Student: What surface of the target does the binder cover?

Tutor: A stretch of strands and adjoining loops near the N-terminus of large ribosomal subunit protein uL6c from Porphyra purpurea. All structures and effects here come from computation, not experiment.

Student: The target sequence is: MSRIGKKIVLLPTNISTQFDGQTITVNGPKGTLLRTLPEGITLEINDGTILVQTSGNSKRANQLHGLSRTLISNMIEGVSTGFSKKLQIQGVGYRSQIDNNNLILSVGYSHVVTIQPPQNIEIKVENNTSITVLGIDKEVVGQVASSIRSIRPPEPYKGKGIRYQGEVVRTKAGKAGKGK

The starting binder, 73 residues long, is: DKEKIIKQIARLYITFRLSMAQAGRRLMRAYRAYKEEGGEENEKEFKEQLEFYLNVYKNFMKLFKGKFEELAQ

The predicted pose of the binder on its target:
Amino acid sequence: MSRIGKKIVLLPTNISTQFDGQTITVNGPKGTLLRTLPEGITLEINDGTILVQTSGNSKRANQLHGLSRTLISNMIEGVSTGFSKKLQIQGVGYRSQIDNNNLILSVGYSHVVTIQPPQNIEIKVENNTSITVLGIDKEVVGQVASSIRSIRPPEPYKGKGIRYQGEVVRTKAGKAGKGK
Amino acid sequence: DKEKIIKQIARLYITFRLSMAQAGRRLMRAYRAYKEEGGEENEKEFKEQLEFYLNVYKNFMKLFKGKFEELAQ
């Protein structure tokens, strides 16, 4: 009685996938990812869709099903369109730049802060204040973006610091002064 | 360890062969459509599938290179 119809994973047209020996391989324009799926997971690939199936309906099988479905969906999105996370620097004198593939942050410390991106991550900076983290692995993109924000999170009075693009930053004296 | 890396290379080779076979079938389908019917849309599709085929090859070569570098450590 397992219900697997909650979410079908869609395959864009320029993606190829295969499943062999519990390894799913996803090839796309932005790269290739491979992952080994838990035992008991099978895939049904039809007409541009993937349906993740399990053997049985145990609690463990349902957990593995959800985990595998999310993993596969993220792999497909990563190699097809990629993941990006945008950050914005607020504050007079706060800025960023790229130097030799490293992110250099001037955000109020006595020293600049240098961040070396891991493999398969690219960081871009526009206008010294707009930071974009790009990659094919969603988890790593998120981790890198979070680490950048944590260098100088928005402070509660003027909202100075590094925030995610579109993040609502509440201040004690009201809304952030710039508004945009 | 080296034994784990060697097994990963073997798995990578298998998935490489399967991926190229799949991309090759898509490419041949697009080629036949262009050759038999012509037209700008079929030509565009053929060129896109050729680029996809070559890109899959290139991506796997990068993965192999990375694994061989790990093995050499």

How would binding shift if the binder took on L12R and F60L?

Tutor: It would likely weaken greatly. Leu12 in binder helix 1 rests on target Leu34, and Phe60 in helix 2 on target Thr32. The variant has no reliable pose; the added charge or the lost ring could be responsible.

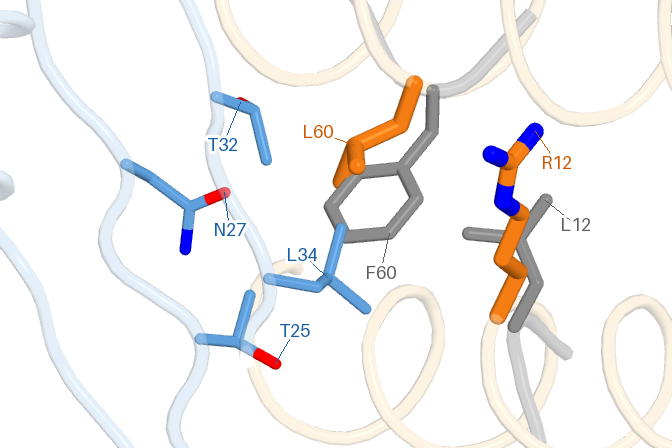
L12R and F60L are overlaid on the parent's pose near target Thr32 and Leu34, with old side chains gray, new ones orange and target residues blue. Each close-up shows one of several predicted models, with close polar atoms joined by dashes; the text counts only contacts that most of the models share.

Student: Weaker or stronger: the binder with T15L?

Tutor: Stronger, by prediction. In helix 1, Thr15 touches target Thr25 and Leu34. Leucine reaches target Thr23 and Leu34, with a backbone hydrogen bond to target Gln18. Its longer hydrocarbon chain probably fits these methyl-bearing neighbours better. This becomes the parent sequence.

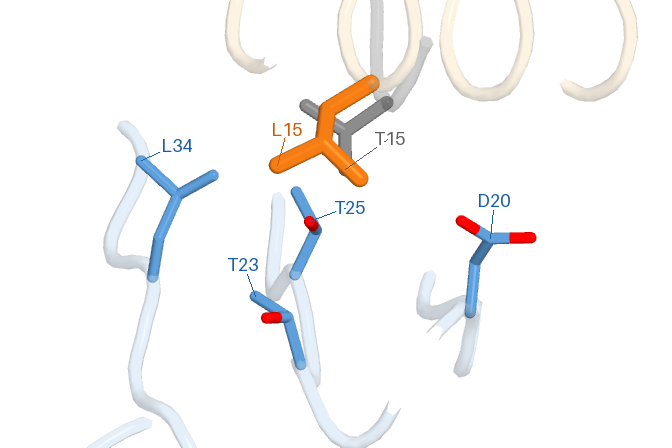
T15L is shown with target Thr23, Thr25 and Leu34.

Student: Is the R11Y, S19A variant worse at binding the target than the parent sequence?

Tutor: Yes, it is predicted to be far worse. In helix 1, Arg11 forms a salt bridge with target Asp20, and Ser19 hydrogen-bonds to target Gln18 and Asn27. The substitutions remove both charge and serine hydroxyl, and no dependable placement emerges.

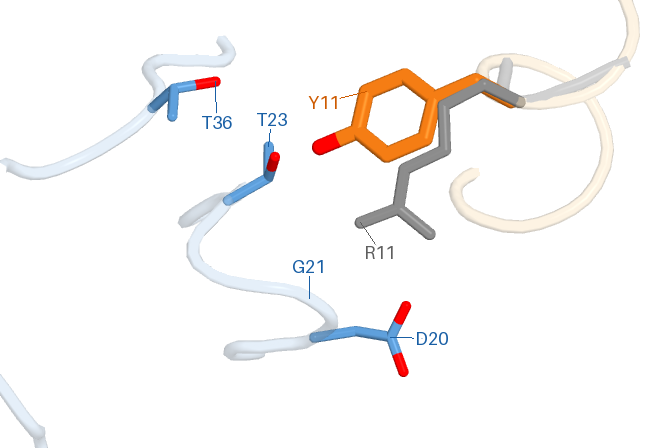
R11Y is overlaid on the parent's pose near target Asp20 and Thr23.

Student: Is the I14Q, L63Q variant worse than the parent sequence?

Tutor: Yes, much worse in the model. Binder Ile14 grazes target Asp20, while Leu63 in helix 2 leans on target Thr32. Polar amides may suit these spots poorly, but the variant's pose is too uncertain to tell.

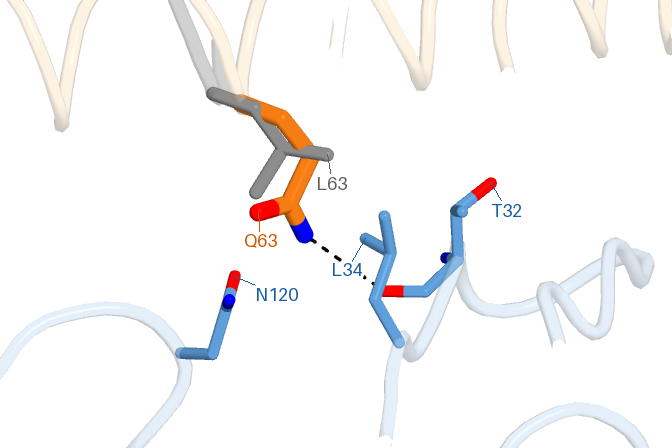
L63Q is shown with target Thr32 and Leu34.

Student: Would the binder bind better or worse after L15N and F52Y?

Tutor: Far worse, the prediction says, with no convincing pose. Binder Leu15 gives up its nonpolar contact with target Thr23 and Leu34, and Phe52, in helix 2 against target Ser16, gains a hydroxyl. Either could be costly.

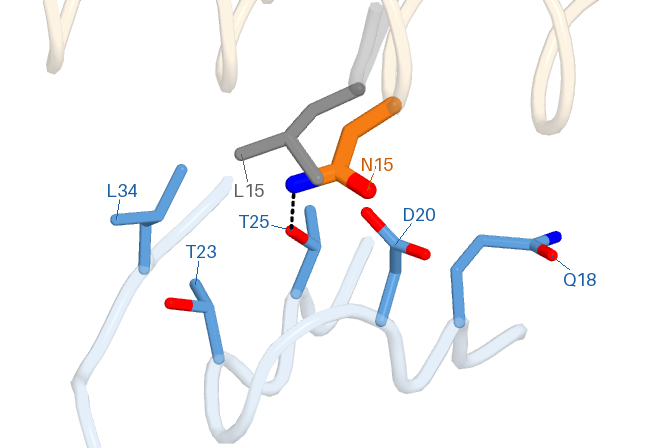
L15N is shown with target Gln18, Thr23 and Leu34.

Student: Are L18E and F60I favourable or unfavourable for binding?

Tutor: Strongly unfavourable, as modelled, and the pose is unresolved. Leu18 in helix 1 lies against target Gln18 and Asp20, where glutamate could meet a like charge. However, the binder also loses the Phe60 ring on target Thr32.

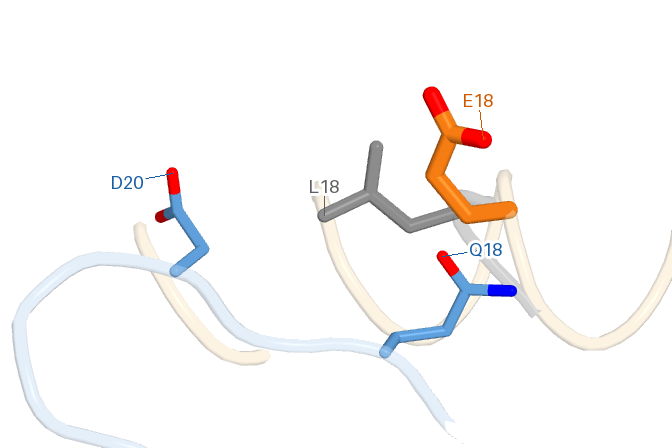
L18E is shown with target Gln18 and Asp20.

Student: How would binding shift with L18K and A23L?

Tutor: It would probably strengthen. Like the leucine it replaces, binder Lys18 touches target Gln18, but it also forms a salt bridge with target Asp20. Further along helix 1, Leu23 reaches target Ser16, where alanine has no lasting contact. Both plausibly help, despite two lost hydrogen bonds to target Gln18, and both enter the parent sequence.

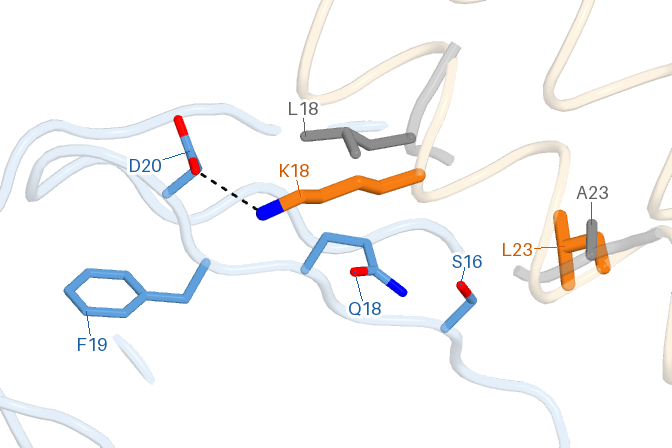
L18K and A23L are shown with target Ser16, Gln18 and Asp20.

Student: Weaker or stronger with K18S and N59A?

Tutor: Much weaker, by prediction, with no trustworthy pose. Serine cannot keep binder Lys18's salt bridge to target Asp20, and alanine cannot make the hydrogen bond from Asn59 in helix 2 to target Thr32.

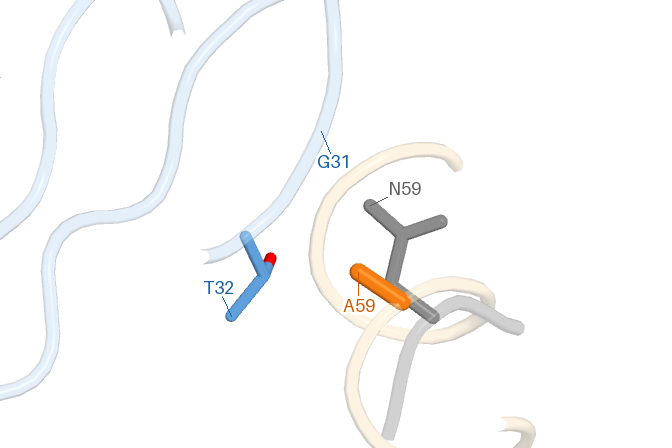
N59A is overlaid on the parent's pose near target Gly31 and Thr32.

Student: Does the I6L, L23A variant bind worse than the parent sequence?

Tutor: Yes, far worse in the model. Position 6 in helix 1 has no persistent target contact either way. Binder Ala23 no longer reaches target Ser16, and binder Gln22 loses its hydrogen bond there. That points to L23A, although an indirect effect of I6L remains possible.

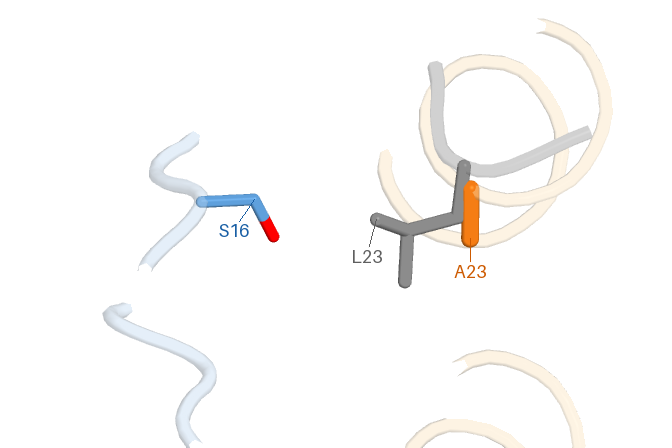
L23A is shown with target Ser16.

Student: Is the L15I, F52M variant worse?

Tutor: Yes, it is expected to be much worse. Binder Leu15 now spreads from target Gln18 through Asp20 to Thr23, Thr25 and Leu34. Isoleucine, branching nearer the backbone, keeps only the last two. Binder Met52 retains most of phenylalanine's neighbours but trades target Ser16 for Ile15, and binder Arg26 loses a hydrogen bond to the target's backbone. Shape seems to matter as well as hydrophobicity.

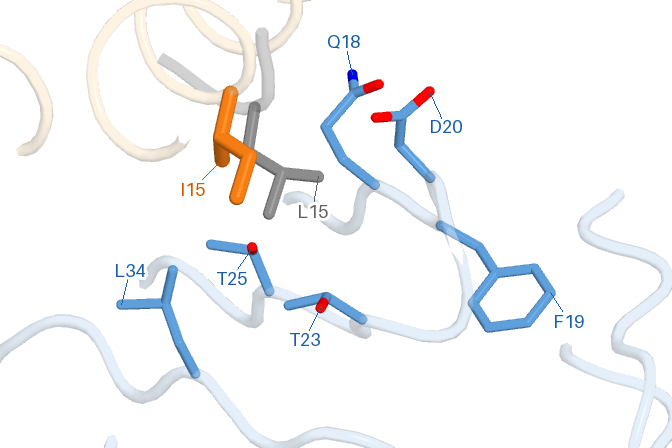
L15I is shown with target Gln18, Asp20, Thr25 and Leu34.

Student: Would binding be better or worse after F60Y and L63F?

Tutor: Better, the prediction says. Binder Tyr60 keeps a ring on target Thr32 and turns packing against target Thr25 into a hydrogen bond. Binder Leu63 only brushes target Thr32, whereas the broader phenylalanine covers it and target Leu34. Their separate contributions are unknown; the parent sequence takes both.

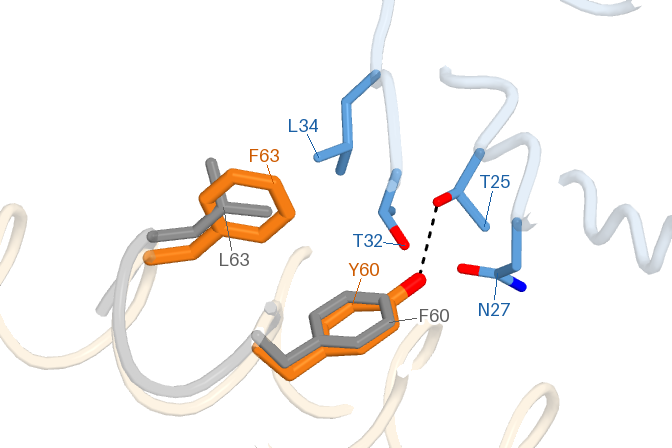
F60Y and L63F are shown with target Thr25, Thr32 and Leu34.

Student: Are S19L and L23T favourable or unfavourable?

Tutor: Very unfavourable, as modelled, with no settled pose. Leucine cannot replace binder Ser19's hydrogen bond to target Asn27, and threonine may be too short to cover target Ser16 as binder Leu23 does.

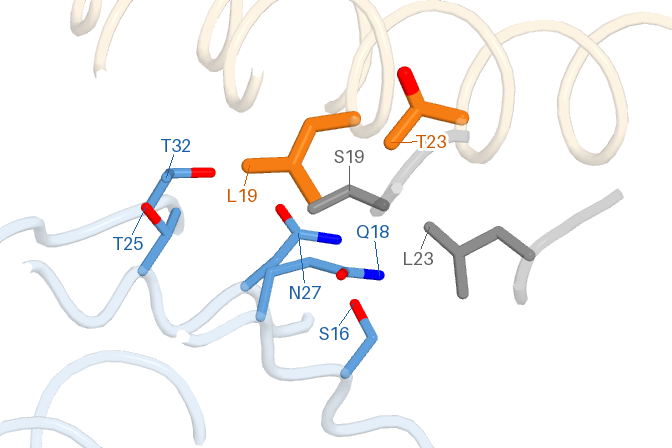
S19L and L23T are shown with target Ser16 and Asn27.

Student: How would L15Y and R26A shift binding?

Tutor: It would likely weaken sharply, and the placement becomes unreliable. Tyrosine may crowd binder Leu15's spot by target Thr23 and Thr25, while alanine removes the hydrogen bonds from Arg26 in helix 1 to the backbone of target Thr13 and Ile15.

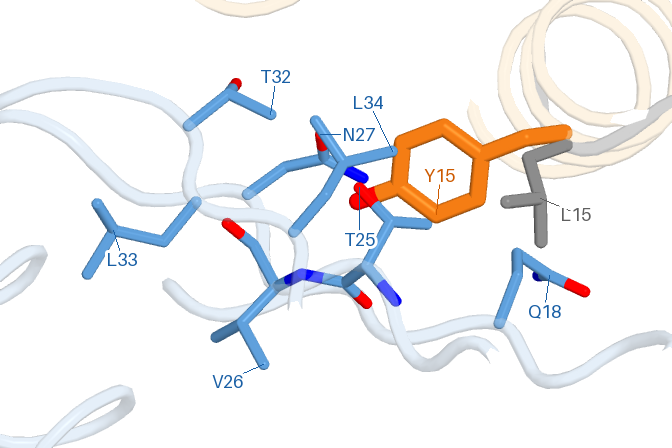
L15Y is overlaid on the parent's pose near target Gln18, Thr25 and Leu34.

Student: Weaker or stronger with L23I and F52L?

Tutor: Neither; the predictions are similar. Binder Ile23 still meets target Ser16. Binder Leu52 keeps target Gly28 but loses Asn14, Ser16 and Asn27, and the contacts do not explain why that is tolerated. The parent sequence stays.

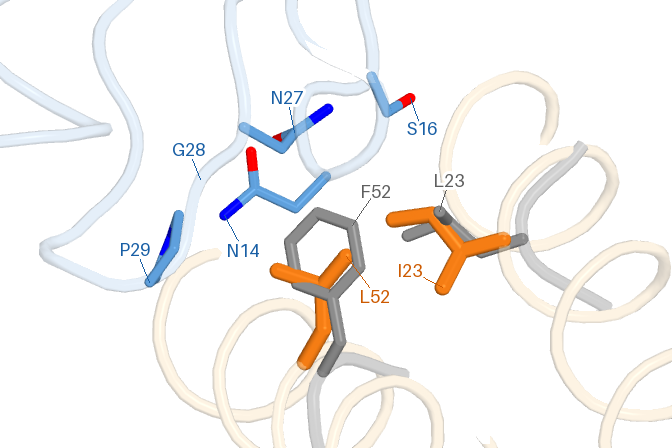
L23I and F52L are shown with target Ser16, Asn27 and Gly28.

Student: Is the I14Y variant worse at binding the target?

Tutor: Yes, far worse by prediction. Both side chains touch target Asp20, but with tyrosine, binder Lys18 loses its salt bridge there and binder Phe52 leaves target Ser16. The bulky ring may disturb the surrounding fit.

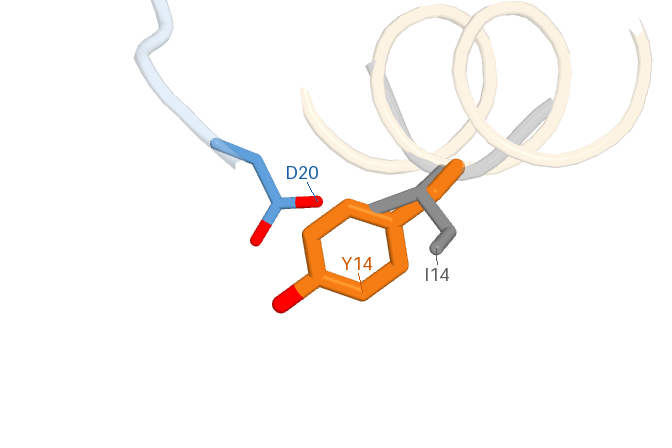
I14Y is shown with target Asp20.

Student: Is the V56T variant worse?

Tutor: No, the model finds them comparable. Valine and threonine have similar shapes, and both sit against target Asn27 from helix 2. Binder Tyr60 gains a hydrogen bond to that asparagine without evident benefit, so the parent sequence keeps valine.

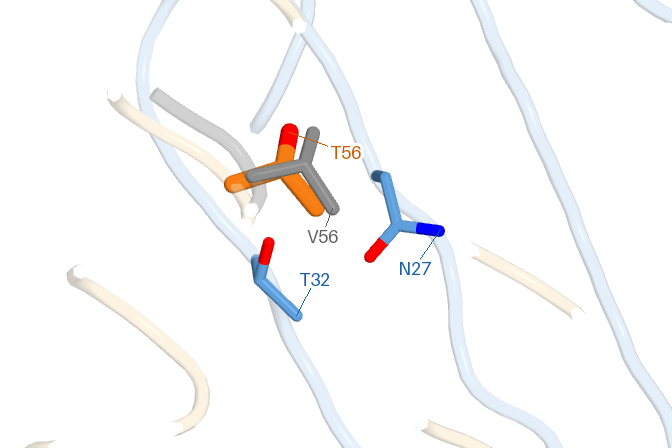
V56T is shown with target Asn27 and Thr32.

Student: Would binding be better or worse after I14V and N59Y?

Tutor: Much worse, the prediction says. Binder Val14 still touches target Asp20. Binder Tyr59 spreads over target Lys30, Gly31 and Thr32 but lacks asparagine's hydrogen bond to Thr32. That bond may outweigh the extra packing, though the smaller valine could also contribute.

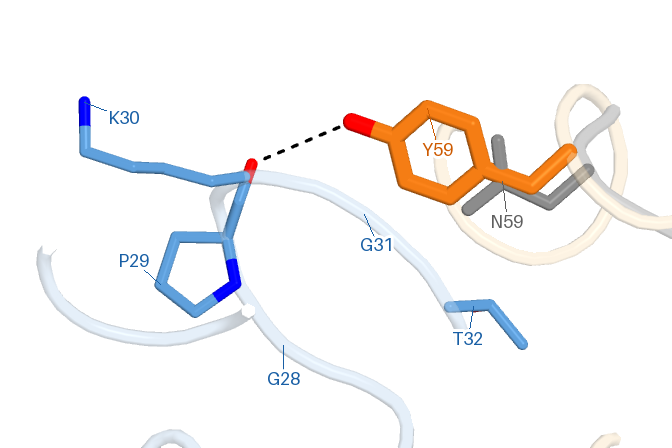
N59Y is shown with target Lys30, Gly31 and Thr32.

Student: Are L15S and N59D favourable or unfavourable?

Tutor: Unfavourable, as modelled. Binder Ser15 trades leucine's broad packing for hydrogen bonds to target Gln18 and Thr25. Binder Asp59 keeps the bond to target Thr32 and adds another to its backbone, but binder Arg11 loses its salt bridge with target Asp20. The new bonds seem not to repay those losses.

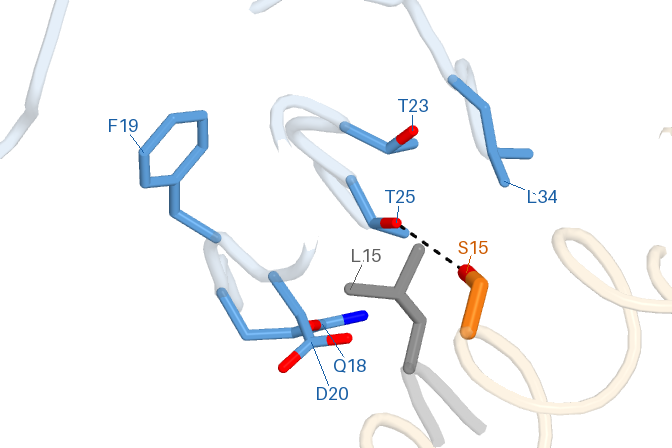
L15S is shown with target Gln18, Asp20 and Thr25.

Student: Which design comes out best overall?

Tutor: The one carrying T15L, L18K, A23L, F60Y and L63F, predicted to bind far better than the start, with a confidently modelled interface: DKEKIIKQIARLYILFRKSMAQLGRRLMRAYRAYKEEGGEENEKEFKEQLEFYLNVYKNYMKFFKGKFEELAQ

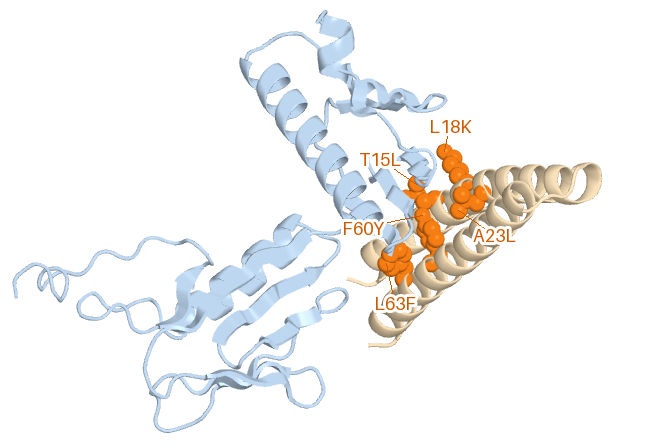
The final complex shows the target in pale blue, the binder in pale orange and the substituted side chains as orange spheres.

Student: What does this target want from a binder?

Tutor: On binder helix 1, the predictions favor leucine at 15 over target Thr23 and Thr25, with positive Arg11 and Lys18 around target Asp20 and a modest nonpolar Ile14 beside them. They favor leucine or isoleucine at 23 against target Ser16, and keeping binder Ser19, Gln22 and Arg26 as hydrogen-bond partners.

On binder helix 2, they favor Asn59 bonding to target Thr32, and aromatic Tyr60 and Phe63 across target Thr25, Thr32 and Leu34. Binder position 56 accepts valine or threonine, and 52 accepts leucine, at least alongside L23I.

They argue against tyrosine at binder position 14. More tentatively, since these substitutions come in pairs, they argue against other shapes or polar groups at 15, an acid at 18, short side chains at 23 and losing the ring at 60.